Engineer: The target is a phospholipid N-methyltransferase from Thermoactinomycetaceae: MILERAKFIHKFVQSPREIGSITPSSRFLAHAMLKDIPWNQMKTIVELGAGTGVFTREIAKKVSLPTQTLIFEQDDDLRKDLEGQIPQFTYLKKAEELNHTLKQLHIPNVDAIISGLPFSNFSQSFTQEILDQVQSSLSENGSFITYQYSLHLRKELKNRFKNVQIDFVPWNLPPTFVYICTH

The starting minibinder, 72 residues long, is: MKETYRVQGPSEQLFKTKEEAVFMAKLVYKGLMEIKEADPSFEFELFAFYDKEKGKPGLAVIAEYVESEEEE

Here is the predicted structure of the unmutated complex.
């Protein structure tokens, strides 16, 4: 194989639907989201916005008792399906009730919060509400890990966390930024 | 406040067609340029190539690991 240096191609495609079956694997995104979690040190883990459970199933491969894992997913059918697959996790509905839920379960703080929430679709005030709860619920050494399709959340997260690592995952559709935030 | 940037995943990706590779290159370039705008010390190269063994077009990303020391 000969690798040749080429100029960046500026040709524009009229519609994404004209592109064939580009299906970059979500495994690169899942790896980038989960690679920095010290799984053997976790007392409590939270997932916000589990969806169909791509990250949930990967978390299940990594955690072991006594780690307590809380999964938030608003869609009743998706949440019920995940509970059937991984009954040992605790399932909850509303991410905006995170602090209330932790209080009711007598959980003082969380060691990792993994988020698939679509912050770009939220109002600024709702985003602030969620991030306030994330920041206040994390343990001193805890991590907030989320993905976005741009750097638009960068300044907000820099204002809230001492350390923000941004990993770019080019081979995902669309290409994705993973924010890894710590105090 | 400290921030760092990385490019994660394999350095190369193959595609079925040149059109798919071009579409993906545009999206990847946009993301790489967002990093460059946020940290001008970030350096990258984005290449198109043809893998003769597999008969497929491909893209490669070469980027430097960036250790950012931003002043307060």
């Amino acid at each position: 194989m000969i690798l040749e240096r080429a100029k960046f191609i500026h040709k524009f495609v009229q519609s994404p639907r004209e592109i064939g079956s580009i299906t970059p694997s979500s495994r690169f995104l899942a790896h980038a989201m989960l690679k920095d979690i010290p799984w053997n040190q976790m007392k409590t883990i939270v997932e916000l916005g589990a969806g169909t459970g791509v990250f949930t199933r990967e978390i299940a491969k990594k955690v072991s008792l006594p780690t307590q894992t809380l999964i938030f997913e608003q869609d009743d059918d998706l949440r019920k399906d995940l509970e059937g697959q991984i009954p040992q996790f605790t399932y909850l509905k509303k991410a905006e009730e995170l602090n209330h839920t932790l209080k009711q379960l007598h959980i003082p703080n969380v060691d990792a919060i993994i988020s698939g929430l679509p912050f770009s679709n939220f109002s600024q005030s709702f985003t602030q509400e969620i991030l306030d709860q994330v920041q206040s619920s994390l343990s001193e050494n805890g991590s907030f890990i989320t993905y976005q399709y741009s750097l638009h959340l960068r300044k907000e997260l820099k204002n809230r966390f001492k350390n923000v690592q941004i990993d770019f995952v080019p081979w995902n559709l669309p290409p994705t930024f993973v924010y890894i935030c710590t105090h | 406040m400290k921030e760092t940037y990385r490019v994660q995943g394999p350095s190369e990706q193959l595609f079925k067609t040149k059109e798919e590779a071009v579409f993906m290159a545009k999206l990847v370039y946009k993301g790489l340029m967002e990093i460059k705008e946020a940290d001008p010390s970030f350096e990258f190269e984005l290449f198109a190539f043809y893998d003769k063994e597999k008969g497929k077009p491909g893209l490669a990303v070469i980027a430097e690991y960036v250790e950012s020391e931003e002043e307060e």

Where does it sit?

Analyst: Its first strand pairs with the target's strand from Lys162 to Phe168. Its helix lies against target Leu151, Phe168, Pro175 and Phe177, and several binder side chains gather around target Trp171. All structures and binding effects here are computed, not measured.

Engineer: What does K16L+A48V do?

Analyst: Predicted binding is unchanged, so the start remains the parent sequence. Binder residue 16 only grazes the target, at Ser21 before and Ser15 after, and residue 48 gives up faint contacts.

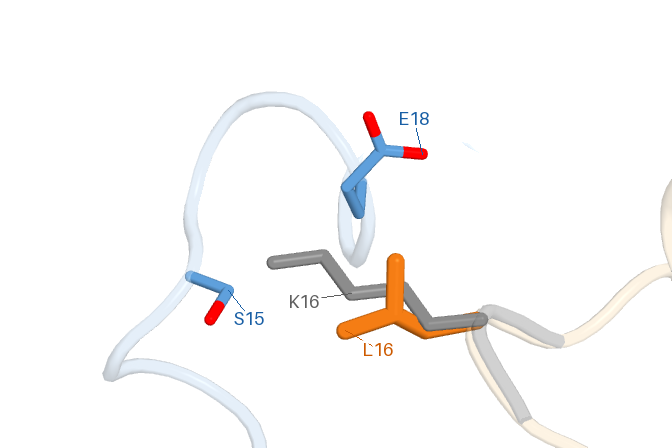
K16L near target Ser15 and Glu18, with the old side chain gray, the new one orange and target residues blue. In every panel, a dashed line is a polar contact in that particular model; a bond that most other predictions lack is treated as absent in the text.

Engineer: And K16F+E19D?

Analyst: The model finds little difference, and the parent sequence stays. Binder Phe16 rests on target Ser21, which lysine merely brushed, while residue 19 remains peripheral.

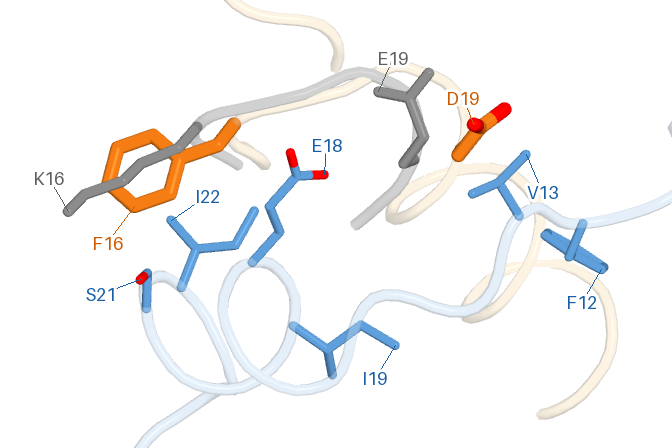
K16F+E19D beside target Phe12, Val13, Ile19 and Ser21.

Engineer: What about F15P+F23G+E34K?

Analyst: That is a large predicted loss, with no reliable pose to inspect. In the parent sequence, binder Phe15 touches target Trp171, and binder Glu34 hydrogen-bonds to the target's Leu151 backbone. Lysine could forfeit that bond, and proline or glycine could disturb the fold.

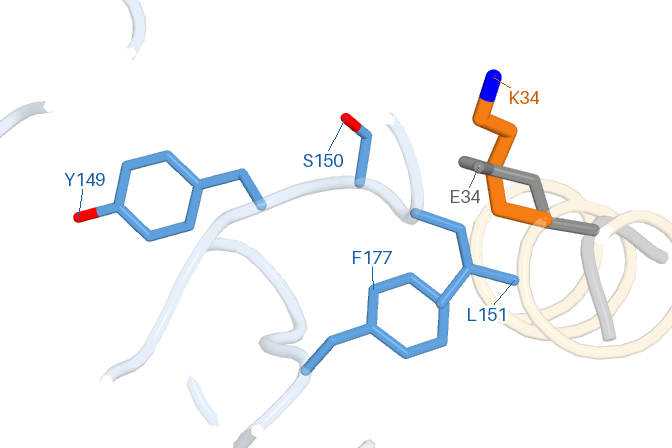
E34K laid onto the earlier pose, by target Ser150, Leu151 and Phe177.

Engineer: How does E12M+Q13S+V28A fare?

Analyst: Predicted binding is reduced. Binder Val28 sits against target Phe168, Pro170, Trp171 and Pro175, which alanine hardly reaches. Residues 12 and 13 keep their contacts, so lost hydrophobic packing is a plausible cause.

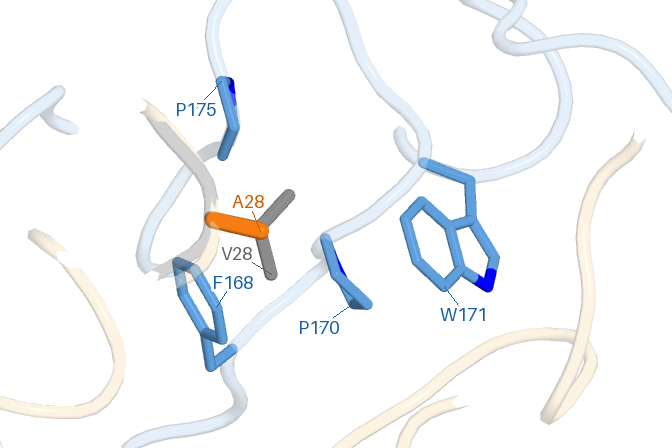
V28A facing target Phe168, Pro170, Trp171 and Pro175.

Engineer: And A48K+D51W?

Analyst: The pair is computed to be strongly unfavorable. Both new side chains only skim the target, and the binder shifts, parting its Val28 from target Trp171. The contacts don't explain a loss this large.

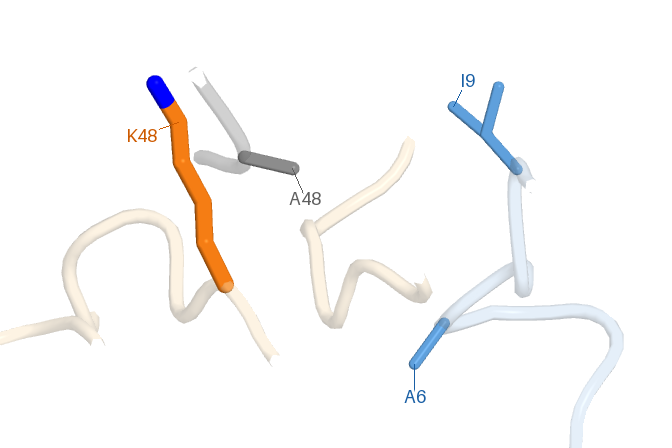
A48K near target Ala6 and Ile9.

Engineer: What happens with M1W+F49L?

Analyst: Predicted binding holds level, and neither is kept. Binder Trp1 lies on target Lys158 and Lys162 just as methionine does, and residue 49 loses only a glancing contact.

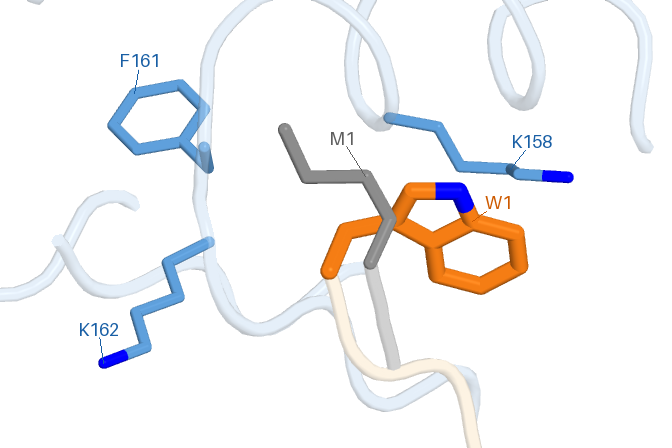
M1W beside target Lys158, Phe161 and Lys162.

Engineer: And T4W+E34M?

Analyst: This design is far less likely to bind, by the model. The backbone bonds from binder residues 2 and 4 to the target strand disappear. Binder Met34 leaves target Leu151 and Phe177 for Phe8 and Phe12. Either substitution could be dislodging the binder.

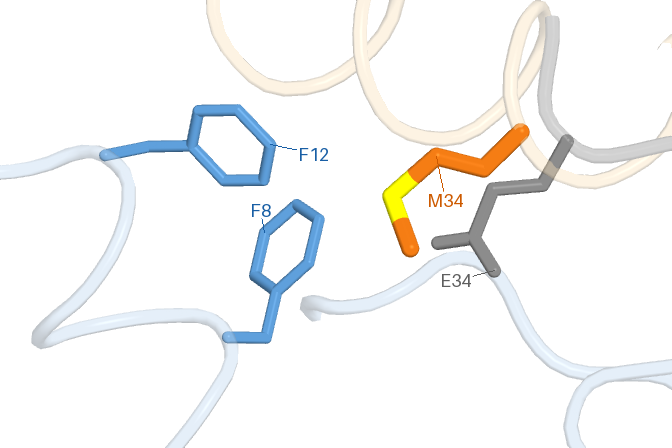
E34M near target Phe8 and Phe12.

Engineer: What does Q8Y+A48V give?

Analyst: A predicted gain, making this the parent sequence. Binder Tyr8 keeps glutamine's backbone bond to target Phe168 and its contacts with Ala32, Lys35 and Asp167, while the broader ring also reaches His31 and Val169. Binder Val48 has no lasting contact and appeared in the neutral first step, so tyrosine is the likelier contributor, though it is never tested alone.

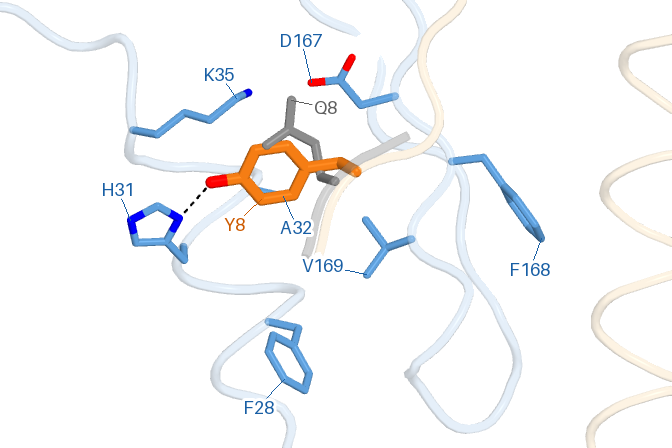
Q8Y among target His31, Ala32, Lys35, Asp167 and Val169.

Engineer: How about Q13Y+M24R+E34Q?

Analyst: The prediction barely moves, so these are dropped. Binder Tyr13 adds target Phe28 to its Trp171 contact. Binder Arg24 trades methionine's packing on target Pro24 and Pro175 for Leu173 and a bond to the Trp171 backbone. Binder Gln34 preserves glutamate's contacts, including the Leu151 bond, suggesting that charge is dispensable there.

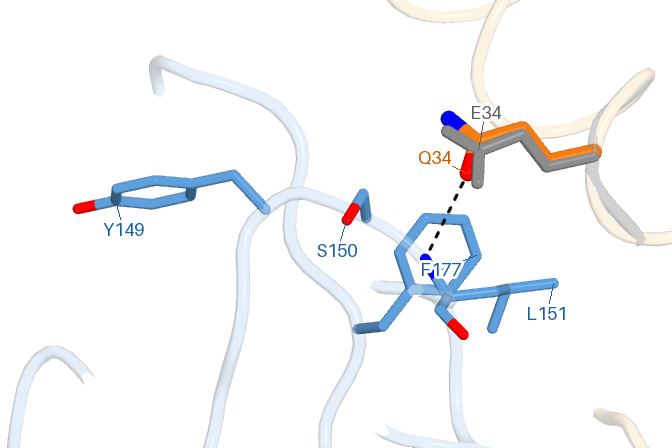
E34Q by target Ser150, Leu151 and Phe177.

Engineer: And P10Y+V22K+V48F?

Analyst: Predicted binding falls sharply. Binder Pro10 nestles against target Phe28 and Trp171, with a backbone hydrogen bond to the latter, and tyrosine keeps none of this. Binder residue 22 also loses target Val13, and Phe48 finds no partner. The loop may not accommodate a large ring.

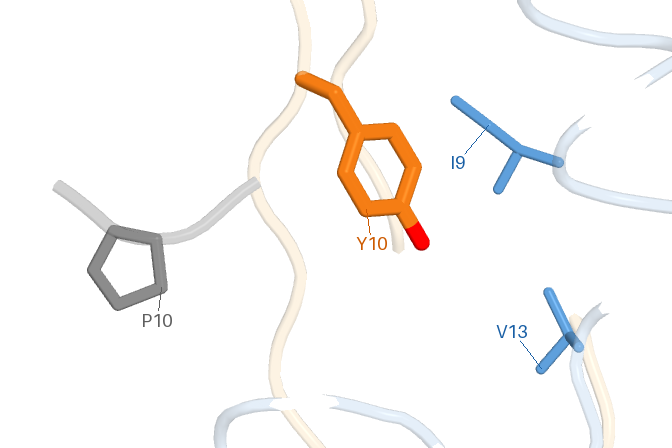
P10Y near target Ile9 and Val13.

Engineer: What of K2E+L27V+I35W?

Analyst: They bring a large predicted loss. Binder Glu2 keeps the strand pairing and Val27 still meets target Pro175. However, binder Trp35 touches only target Phe168, where isoleucine also reaches Phe177, and binder Glu34 loses Phe177 too. Tryptophan may be too bulky here.

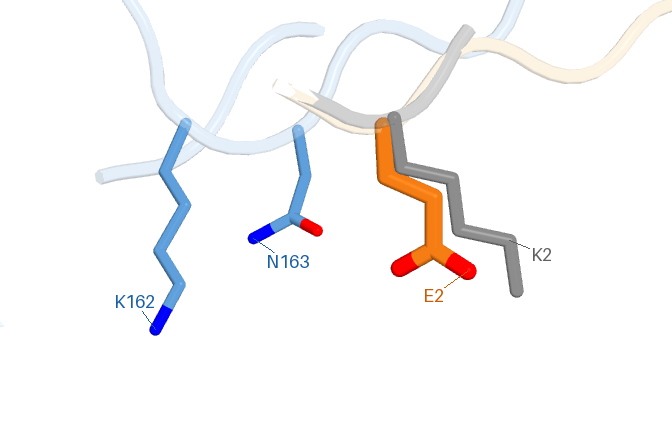
K2E beside target Lys162 and Asn163.

Engineer: And P10A+E19V?

Analyst: The model makes this less likely to bind. Binder Ala10 retains target Phe28 and the hydrogen bond to Trp171 but no longer packs on that tryptophan, while residue 19 loses a faint contact. Proline's ring may supply both fit and rigidity.

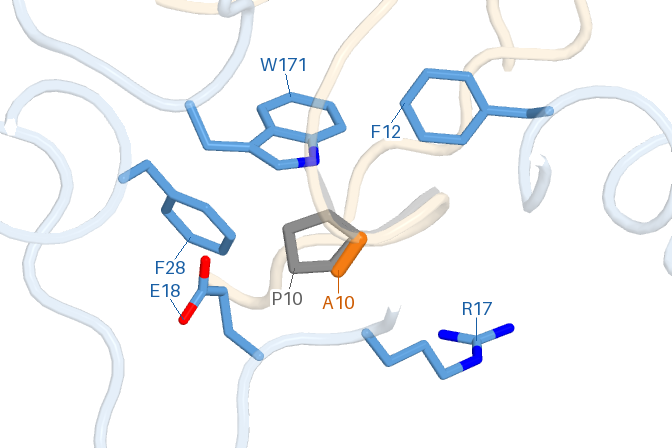
P10A near target Phe28 and Trp171.

Engineer: What does Y5L+M24R+I35L do?

Analyst: Predicted binding is improved, and this becomes the parent sequence. Binder Leu5 keeps target Ile166 but releases Leu151, Leu35 keeps target Phe168 and Phe177, and Arg24 again bonds to the target's Trp171 backbone. Binder Met1 gains target Asn163 and Val164, perhaps reflecting a snugger strand. M24R also appeared in a neutral step, and no single substitution can take the credit.

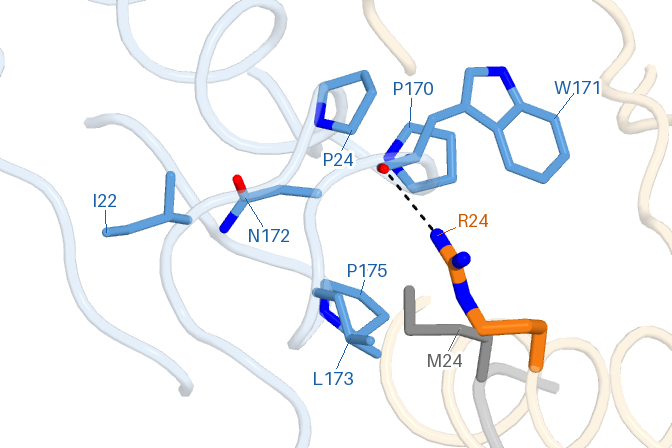
M24R by target Trp171, Asn172, Leu173 and Pro175.

Engineer: And E3W+L35D+F49N?

Analyst: The computed effect is strongly unfavorable, and no pose is trustworthy. Tryptophan cannot form binder Glu3's salt bridges to target Arg154 and Lys158, and Asp35 would put a charge against target Phe168 and Phe177. Either could be costly, as could Asn49 through the binder's fold.

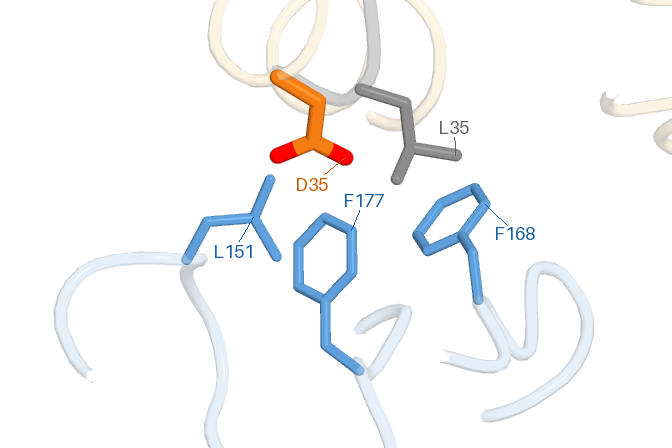
L35D laid onto the earlier pose, by target Leu151, Phe168 and Phe177.

Engineer: What about F15D+E34I?

Analyst: Predicted binding is greatly reduced. Binder Asp15 gives up phenylalanine's contact with target Trp171. Binder Ile34 still touches target Leu151 and Phe177 but loses Ser150 and the hydrogen bond, and binder Arg24 loses its bond too. Among the replacements at position 34, only glutamine comes without a predicted loss, hinting that a hydrogen-bond acceptor matters, although each has companion substitutions.

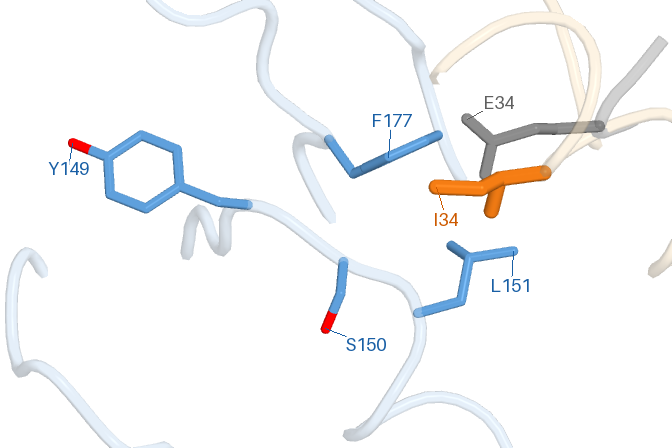
E34I by target Ser150, Leu151 and Phe177.

Engineer: And E3Q+V7I?

Analyst: Conservative as they look, they give a large predicted loss. Binder Gln3 hydrogen-bonds to target Arg154, but the salt bridges to Arg154 and Lys158 are gone. Binder Ile7 touches target Pro170 as valine does, so the missing charge is the likelier cause.

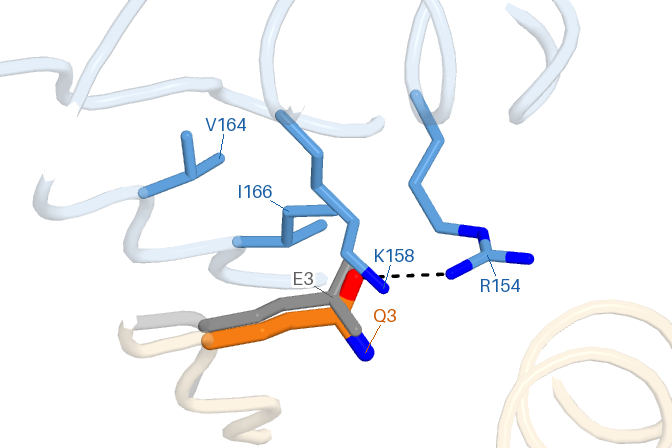
E3Q near target Arg154, Lys158, Val164 and Ile166.

Engineer: How does Q13L+Y50W fare?

Analyst: There is no appreciable predicted change, so the parent sequence stands. Binder Leu13 meets target Trp171 as glutamine does, and residue 50 stays out of steady contact. Binder Phe15 slips off Trp171 without evident cost.

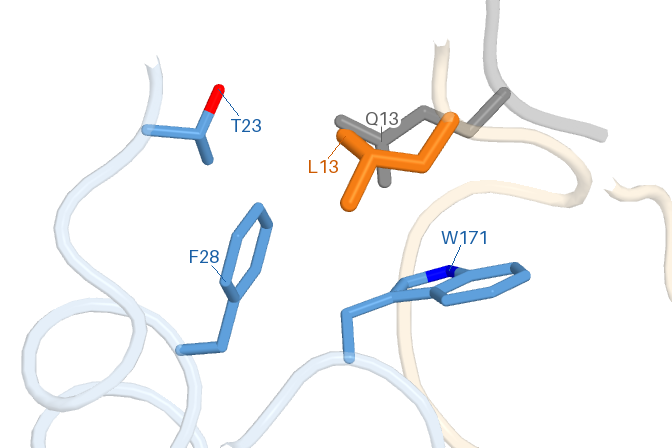
Q13L near target Thr23, Phe28 and Trp171.

Engineer: Which design is best overall?

Analyst: The one carrying Y5L+Q8Y+M24R+I35L+A48V, which is far more likely to bind than the start, by the model, and has a confidently predicted interface: MKETLRVYGPSEQLFKTKEEAVFRAKLVYKGLMELKEADPSFEFELFVFYDKEKGKPGLAVIAEYVESEEEE

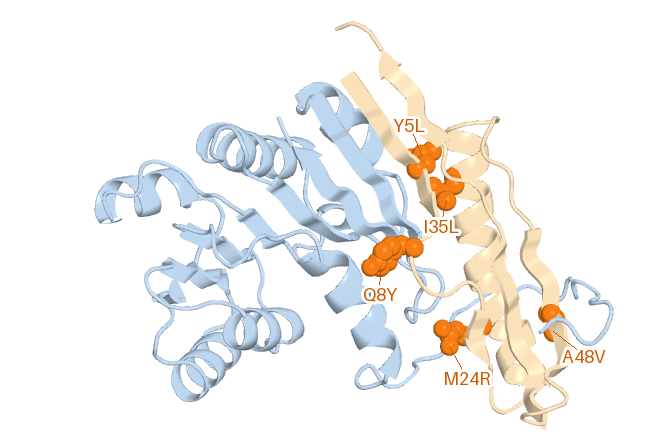
The final complex, with the target pale blue, the binder pale orange and side chains changed from the start as orange spheres.

Engineer: So what does this target want from a binder?

Analyst: The predictions favor a strand whose residues 2, 4, 6 and 8 pair with the target backbone from Lys162 to Phe168. Along it, they favor glutamate at 3 for target Arg154 and Lys158 and tyrosine at 8 for His31 and Ala32, followed by proline at 10 for Phe28 and Trp171.

On the binder's helix, they favor valine at 28 near target Pro170, glutamate or glutamine at 34 for the Leu151 backbone, and leucine or isoleucine at 35 for Phe168 and Phe177. Leu5 and Arg24 belong to the best combination, while positions 1, 13 and 16 appear tolerant.

Since substitutions come in groups, the cautions are inferences: avoid removing the charge at 3, replacing Pro10, shrinking Val28, losing the hydrogen bond at 34, or putting great bulk at 4 or 35 or a charge at 35.